The target was a DUF2383 domain-containing protein from Emticicia, or possibly one domain of it, and the binder was a 118-residue nanobody.

Target sequence: MQNNSKDILRELVSIFKINLSRARVYEKLLGMTANHDLNSHFQEQLNDSNRMVKELELIFNEAIEDSEKKVLFEDLQLSQPQFYFGMAQNSDNIPTIVISCKFGDEYLKGKYQKAMQFFDFRYFPKLKNIMNKYVSNIHHMMQVLEITFSDNKLLPS

Starting nanobody: EVQLQASGGGLVQPGGSLRLSCAASGIEINYFRWSWYRQAPGKQREVVATITIRGVTRYQDSVEGRFTISRDMAKNTVYLQMNSLKPEDTAVYFCNAFNVFDRGVQYWGQGTQVTVSS

Here is the predicted structure of the unmutated complex.
Amino acid sequence: MQNNSKDILRELVSIFKINLSRARVYEKLLGMTANHDLNSHFQEQLNDSNRMVKELELIFNEAIEDSEKKVLFEDLQLSQPQFYFGMAQNSDNIPTIVISCKFGDEYLKGKYQKAMQFFDFRYFPKLKNIMNKYVSNIHHMMQVLEITFSDNKLLPS
Amino acid sequence: EVQLQASGGGLVQPGGSLRLSCAASGIEINYFRWSWYRQAPGKQREVVATITIRGVTRYQDSVEGRFTISRDMAKNTVYLQMNSLKPEDTAVYFCNAFNVFDRGVQYWGQGTQVTVSS
């Protein structure tokens, strides 16, 4: 199958929508805990999603005409990561929010890794650097969540 | 190394047609917004036609309906078909590739002269 700019833009719109949903969830988590170390990690993830949203908006402003925006952005079907972040947003139960974020973040990490494998990043050096960093940051966050919410381990006082 | 090779200019009578070509090497054309610019003697360079990554075209009012920008992915080449040429179309024409994914990165072809004279 031939790789073309239409497939790239659709994938970037998908990543954009995921990061919008993800940002709302990590912002919500900041309001739910007083643990400074954990909040520092949540803040980093929120900043990463907001940065990705901003960078993609800059690309869309150059690549997408106003007449095309409805077709590209109004796909009403949710991707798997959007579904998981939606579950997280709709819960007040911290363990439920955390597991939903882990699933959403695993899918998002996979989308970044696939994009980096599939796209010709000679044309996206800044976006490649951002995606590499965010894959690493997601991996680290998943480790922090694993330790913090494992059996019989509670947040340090 | 990126090179844009613009060609297809020449002398033509009013009402005639020319097709300009911009052959690209070192880049794949589907990653760029492509434009044709022109510059007449003593005038500023102006955009004439643009094609987006998604294939949406835009034209300067004075050429709309007469000029057509297009892409051939197999030949890695961008074209400007110029029909119903007028003396005021006389200019040096340049192709431009703008990297929409990495703002500030763009490439220019050398000019090709188009002269419309009776």

The site spanned helices and neighbouring loops. It included a hydrophobic patch formed by target I8, L9, L12, I59 and F124, an acidic stretch carrying E62, E65 and E68, and an edge lined by Y123, P125 and K126. Residues are numbered sequentially along each chain, without an antibody numbering scheme.

All structures and changes in binding were computed from modelled interfaces, and none was measured. Each trial mutated the baseline, the best design up to that point.

## Trial 1: R33K and T52N

Following R33K in CDR1 and T52N in CDR2, the binder was predicted to bind more tightly than the starting design. Binder K33 kept the salt bridge to target E62 but lost the arginine's hydrogen bond to that residue's backbone. Where threonine had rested against target E65, N52 formed a hydrogen bond with E68, a natural pairing of amide and carboxylate. Nearby, binder I53 gained contact with target A63. The two effects could not be separated, and both mutations entered the baseline.

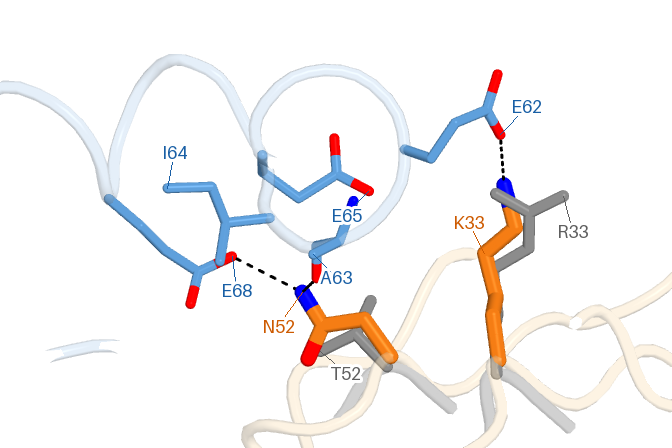
T52N and R33K near target E62, E65 and E68, with old side chains in gray, new ones in orange and target residues in blue. These views use one predicted model apiece and draw its polar contacts as dashes; the text counts only contacts that most of the models share.

## Trial 2: V100I

The sequence containing V100I in CDR3 bound far more loosely in the model. Isoleucine touched the same target residues as valine, E62 and A63, but binder N52 lost its hydrogen bond to E68 and binder R103 lost contact with E62. The extra carbon may have been too much for a close fit, shifting the neighbouring loops. V100 was retained.

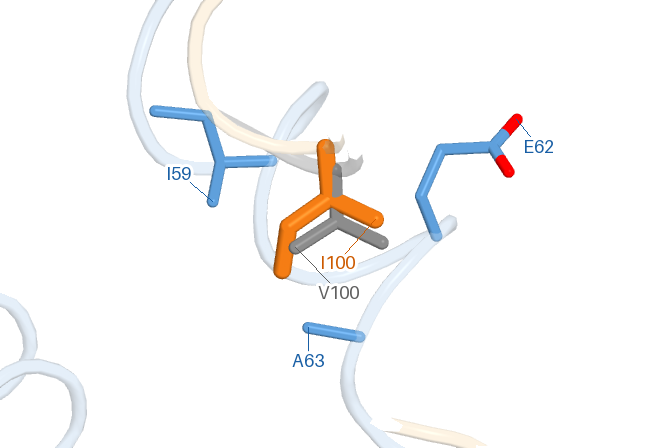
V100I with target I59, E62 and A63.

## Trial 3: G26A and N30V

The binder bearing G26A and N30V, both in CDR1, was predicted to engage the target about as tightly as the baseline. Position 26 only grazed target R122 as either residue. Binder N30 had brushed target N3 and S5, whereas valine settled against S5. These small changes at the rim brought no net benefit, and neither was kept.

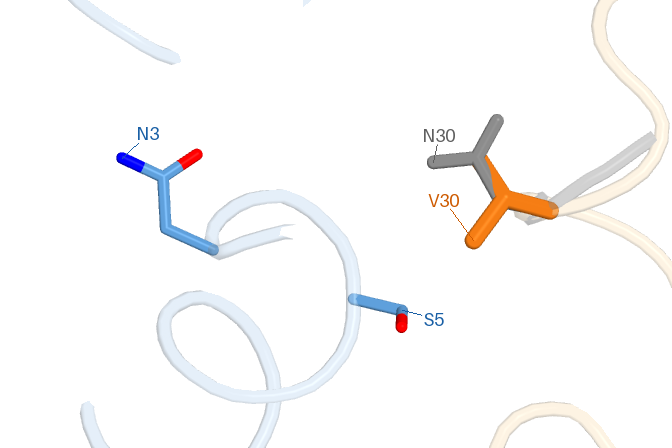
N30V with target N3 and S5.

## Trial 4: I53T and V100K

The main point about I53T in CDR2 with V100K in CDR3 was that the pair greatly weakened the predicted interaction. Binder I53 had lain against target S5, L9 and A63, and V100 against E62 and A63. The variant could not be placed reliably, so its contacts were unknown. Replacing two fitted hydrophobic side chains with a polar one and a long, charged one plausibly spoiled the packing. The baseline stood.

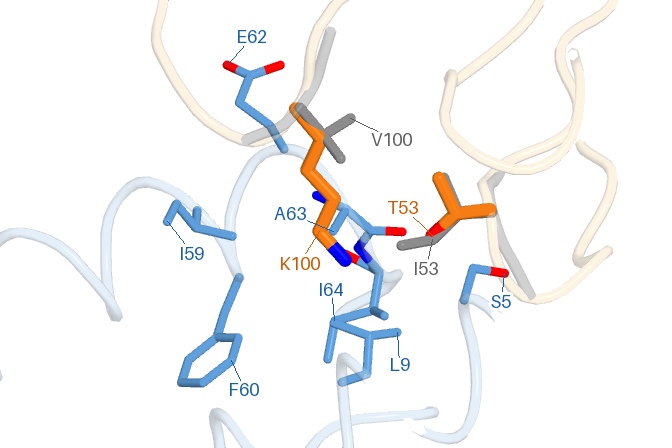
I53T and V100K laid onto the baseline's pose, with target S5, L9, E62 and A63.

## Trial 5: D102R

In the D102R variant, the modelled association was much weaker than in the baseline. This CDR3 position touched target P125 both before and after, so the contacts did not explain the loss. One possibility was that a positive charge was poorly suited to an edge containing target R122 and K126. D102 was retained.

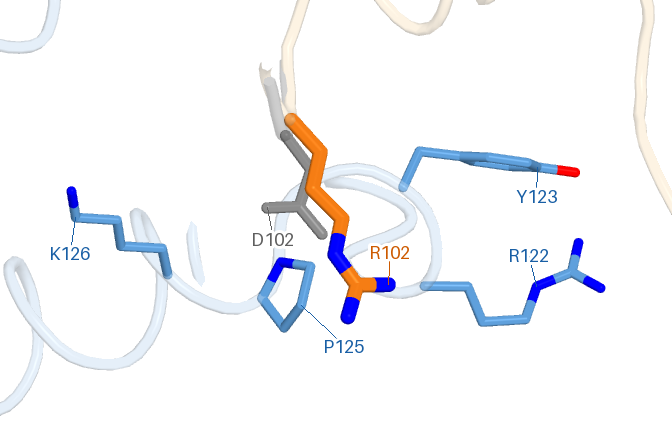
D102R with target R122, Y123, P125 and K126.

## Trial 6: R54L

Predicted affinity improved after R54L in CDR2. The arginine had formed a salt bridge with target E68 while lying against L9, I64 and L72. Leucine gave up the bridge and L72, kept L9 and I64, and packed against K6 and E68. Binder I53 also lost a backbone hydrogen bond to target S5. A compact hydrophobic residue apparently suited these partly nonpolar surroundings well enough to outweigh the lost polar bonds. R54L joined the baseline.

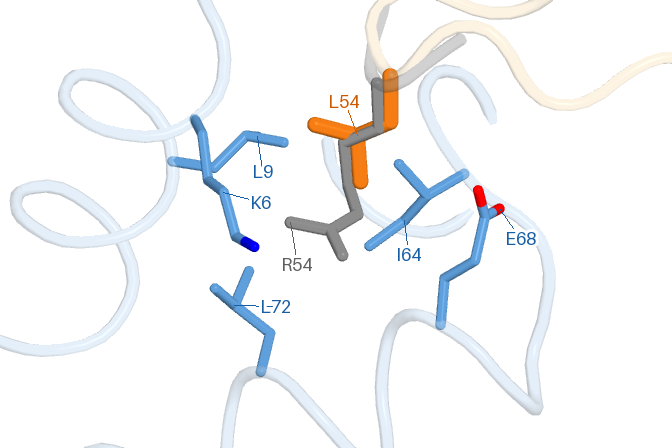
R54L with target K6, L9, I64, E68 and L72.

## Trial 7: N30V and N52Y

Following N30V and N52Y, the binder was expected to bind less tightly. Position 30 kept its backbone hydrogen bond to target S5. Tyrosine at 52 leaned on target E65 in place of bonding to E68, and binder L54 lost contact with target I64. Because N30V had been part of a neutral pair in trial 3, N52Y was the likelier cause, although it was not tested alone. Neither mutation was kept.

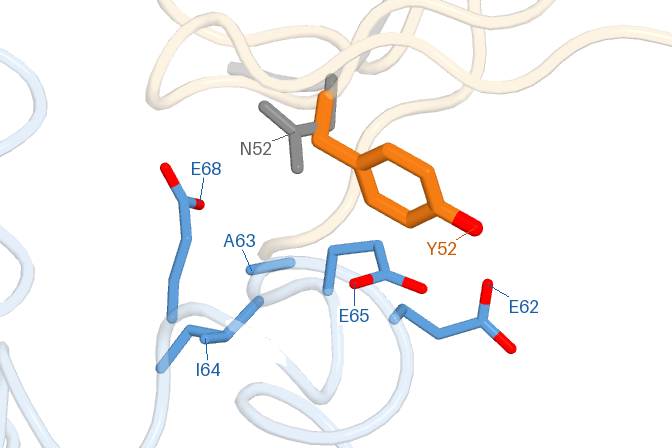
N52Y with target I64, E65 and E68.

## Trial 8: Y31L and N52G

The sequence containing Y31L in CDR1 and N52G bound far more loosely in the prediction. Binder Y31 had spanned target I8, Y123 and F124, but the smaller leucine reached only Y123. Glycine at 52 lost the hydrogen bond to target E68 and made no lasting contact, and binder L54 again left target I64. Lost aromatic coverage and the lost polar bond could both have contributed. The baseline was unchanged.

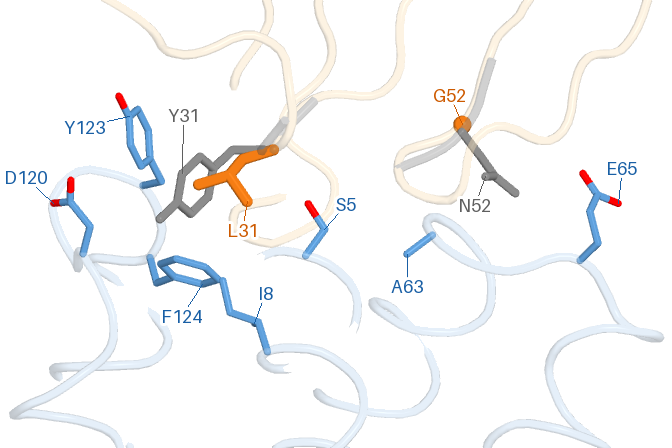
Y31L and N52G with target I8, E65, Y123 and F124.

## Trial 9: F98T and F101V

The binder bearing F98T and F101V in CDR3 was predicted to engage the target far less tightly than the baseline. Binder F98 had rested on target E62, while F101 had covered the hydrophobic patch at I8, L12, I59 and F124. The model found no dependable binding arrangement for the variant. Valine was probably too small to cover that patch, but the loss of the other ring may also have mattered. Both phenylalanines were retained.

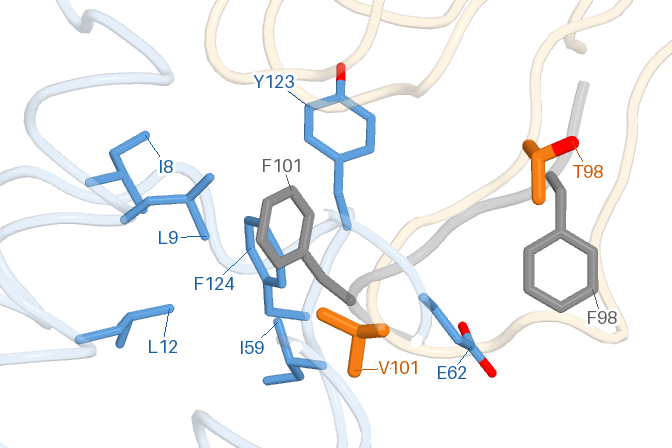
F101V and F98T with target I8, L12, I59, E62 and F124.

## Trial 10: N52T and R58Q

The notable effect of N52T with R58Q, both in CDR2, was a weaker predicted interaction. Restoring threonine at 52 replaced the hydrogen bond to target E68 with glancing contacts on A63, E65 and E68. Glutamine at 58 only skimmed target E65, where arginine had formed a salt bridge. The pair did not isolate either change, but every replacement of N52 had now lost the E68 bond and accompanied a decline. Neither mutation was kept.

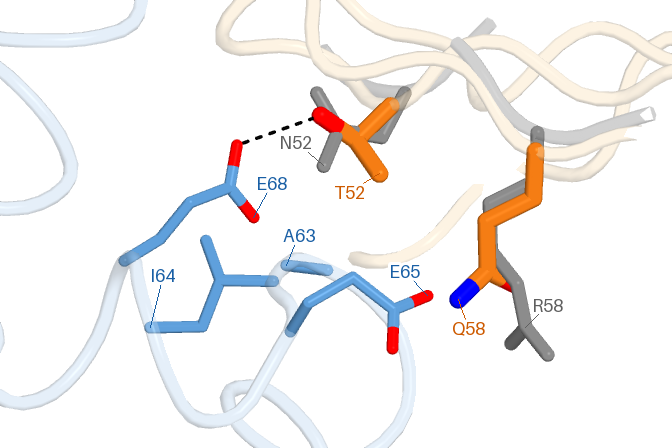
N52T and R58Q with target A63, E65 and E68.

## Trial 11: I53S and R58K

In the variant with I53S and R58K, computed binding was much weaker than in the baseline. Lysine preserved the salt bridge to target E65. Serine, however, hardly reached target S5, L9 and A63, against which isoleucine had fitted closely. This pointed to lost hydrophobic bulk at binder position 53, consistent with trial 4, although both trials included a second mutation. The baseline stood.

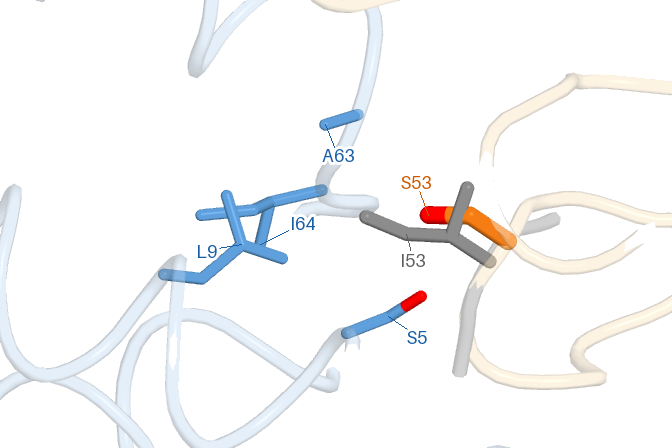
I53S with target S5, L9, A63 and I64.

## Trial 12: V100A and F101A

Predicted affinity fell sharply after V100A and F101A. The two alanines removed most of the CDR3 surface that had met target E62, A63 and the hydrophobic patch, and the position of the binder became uncertain. As in trial 9, shrinking F101 accompanied a large loss, but its share could not be separated from that of the second mutation. Both original residues were retained.

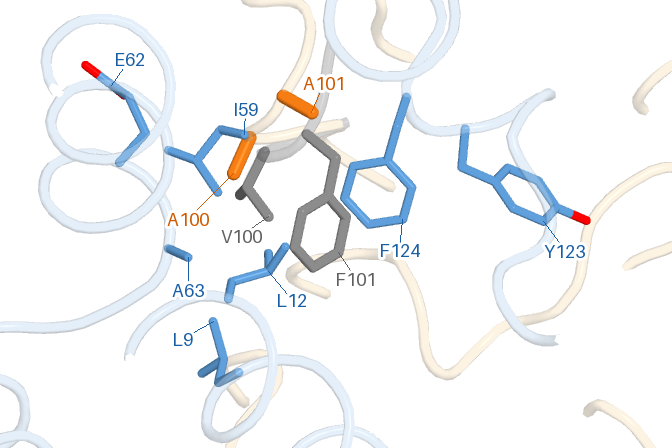
F101A and V100A with target L12, I59, E62, A63 and F124.

## Trial 13: V56S and R103I

Following V56S in CDR2 and R103I in CDR3, the binder was predicted to bind more tightly. Valine had simply pressed against target E68, whereas the serine hydroxyl formed a hydrogen bond with it. Binder R103 had touched target L58 while sitting close to the like charge of K126, and the neutral isoleucine lay against E62 instead. The new bond, relief of repulsion, or both could account for the gain. Both mutations entered the baseline.

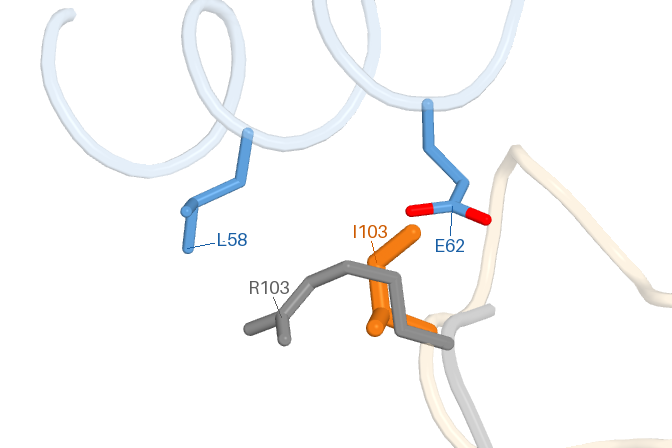
R103I with target L58 and E62.

## Trial 14: D102F

The sequence containing D102F bound with essentially unchanged tightness in the model. Phenylalanine kept the contact with target P125 and added one with K126, without net benefit. The binder's negative charge here therefore seemed dispensable, suggesting that the loss in trial 5 arose from introducing arginine more than from removing aspartate. D102 remained in the baseline.

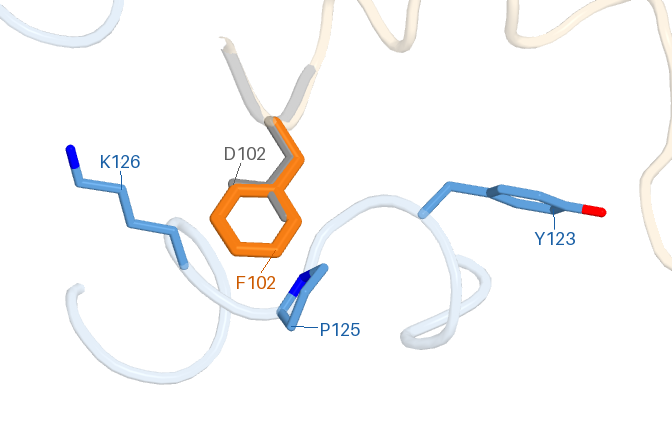
D102F with target Y123, P125 and K126.

## Trial 15: R58S

The binder bearing R58S was predicted to engage the target about as tightly as the baseline. Serine abandoned the salt bridge to target E65 and made no persistent contact. The bridge apparently contributed little, perhaps because water competed for both charges. This also made N52T the likelier source of the decline in trial 10, though the baselines differed. The mutation was not carried forward.

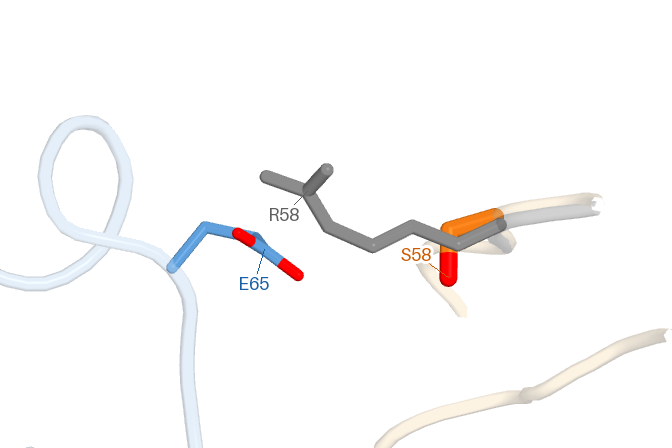
R58S with target E65.

## Trial 16: S56F and N99T

The key finding for S56F with N99T in CDR3 was a greatly weakened predicted interaction. Phenylalanine replaced the serine's hydrogen bond to target E68 with nonpolar contact against E65 and E68. Threonine lost the hydrogen bond from binder N99 to the backbone of target Y123, and binder I103 lost contact with target E62. Either missing bond could have contributed, as could placing a bulky ring against acidic residues. Neither mutation was kept.

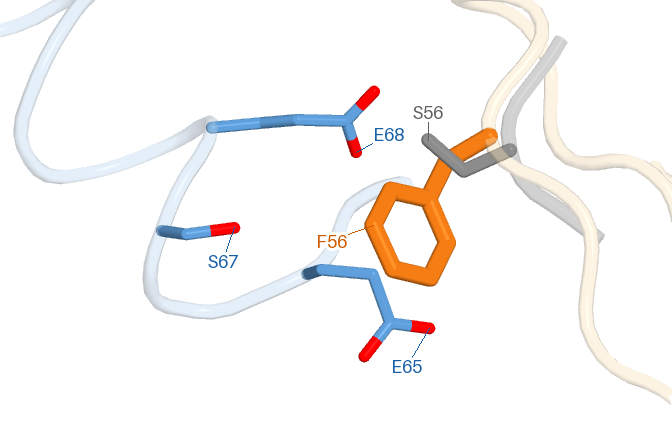
S56F with target E65, S67 and E68.

## Final design and preferences of the site

The best design came from trial 13 and carried R33K, T52N, R54L, V56S and R103I. Its predicted binding was far better than that of the starting nanobody, and its interface was modelled with confidence.

Final nanobody: EVQLQASGGGLVQPGGSLRLSCAASGIEINYFKWSWYRQAPGKQREVVATINILGSTRYQDSVEGRFTISRDMAKNTVYLQMNSLKPEDTAVYFCNAFNVFDIGVQYWGQGTQVTVSS

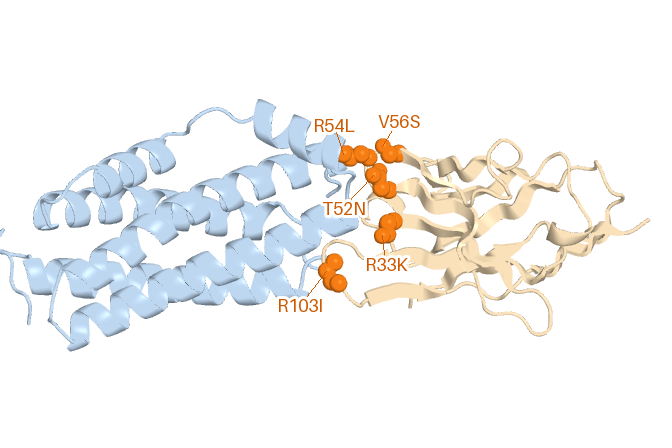
The final complex, with the target in pale blue, the binder in pale orange and side chains that differ from the start as orange spheres.

The predictions favored well-fitted hydrophobic side chains at the core of the interface. These were binder F101 on the patch around target I8, L12, I59 and F124, Y31 across I8, Y123 and F124, I53 and L54 around L9, and V100 against E62 and A63. Binder F98 and I103 also lay against target E62. Among the polar contacts, they favored small hydrogen-bond donors at binder 52 and 56 facing target E68, with K33 paired to E62 and N99 bonded to the Y123 backbone. Most of these preferences were inferred from paired mutations.

Salt bridges were not automatically useful in the model, since leucine outperformed arginine at binder 54 and serine matched it at 58. Binder positions 26 and 30 appeared tolerant of the small changes tried. The predictions argued against shrinking binder 31, 53 or 101, enlarging V100 even by one carbon, placing aromatic rings at 52 or 56, and putting arginine at 102 or 103 near target K126.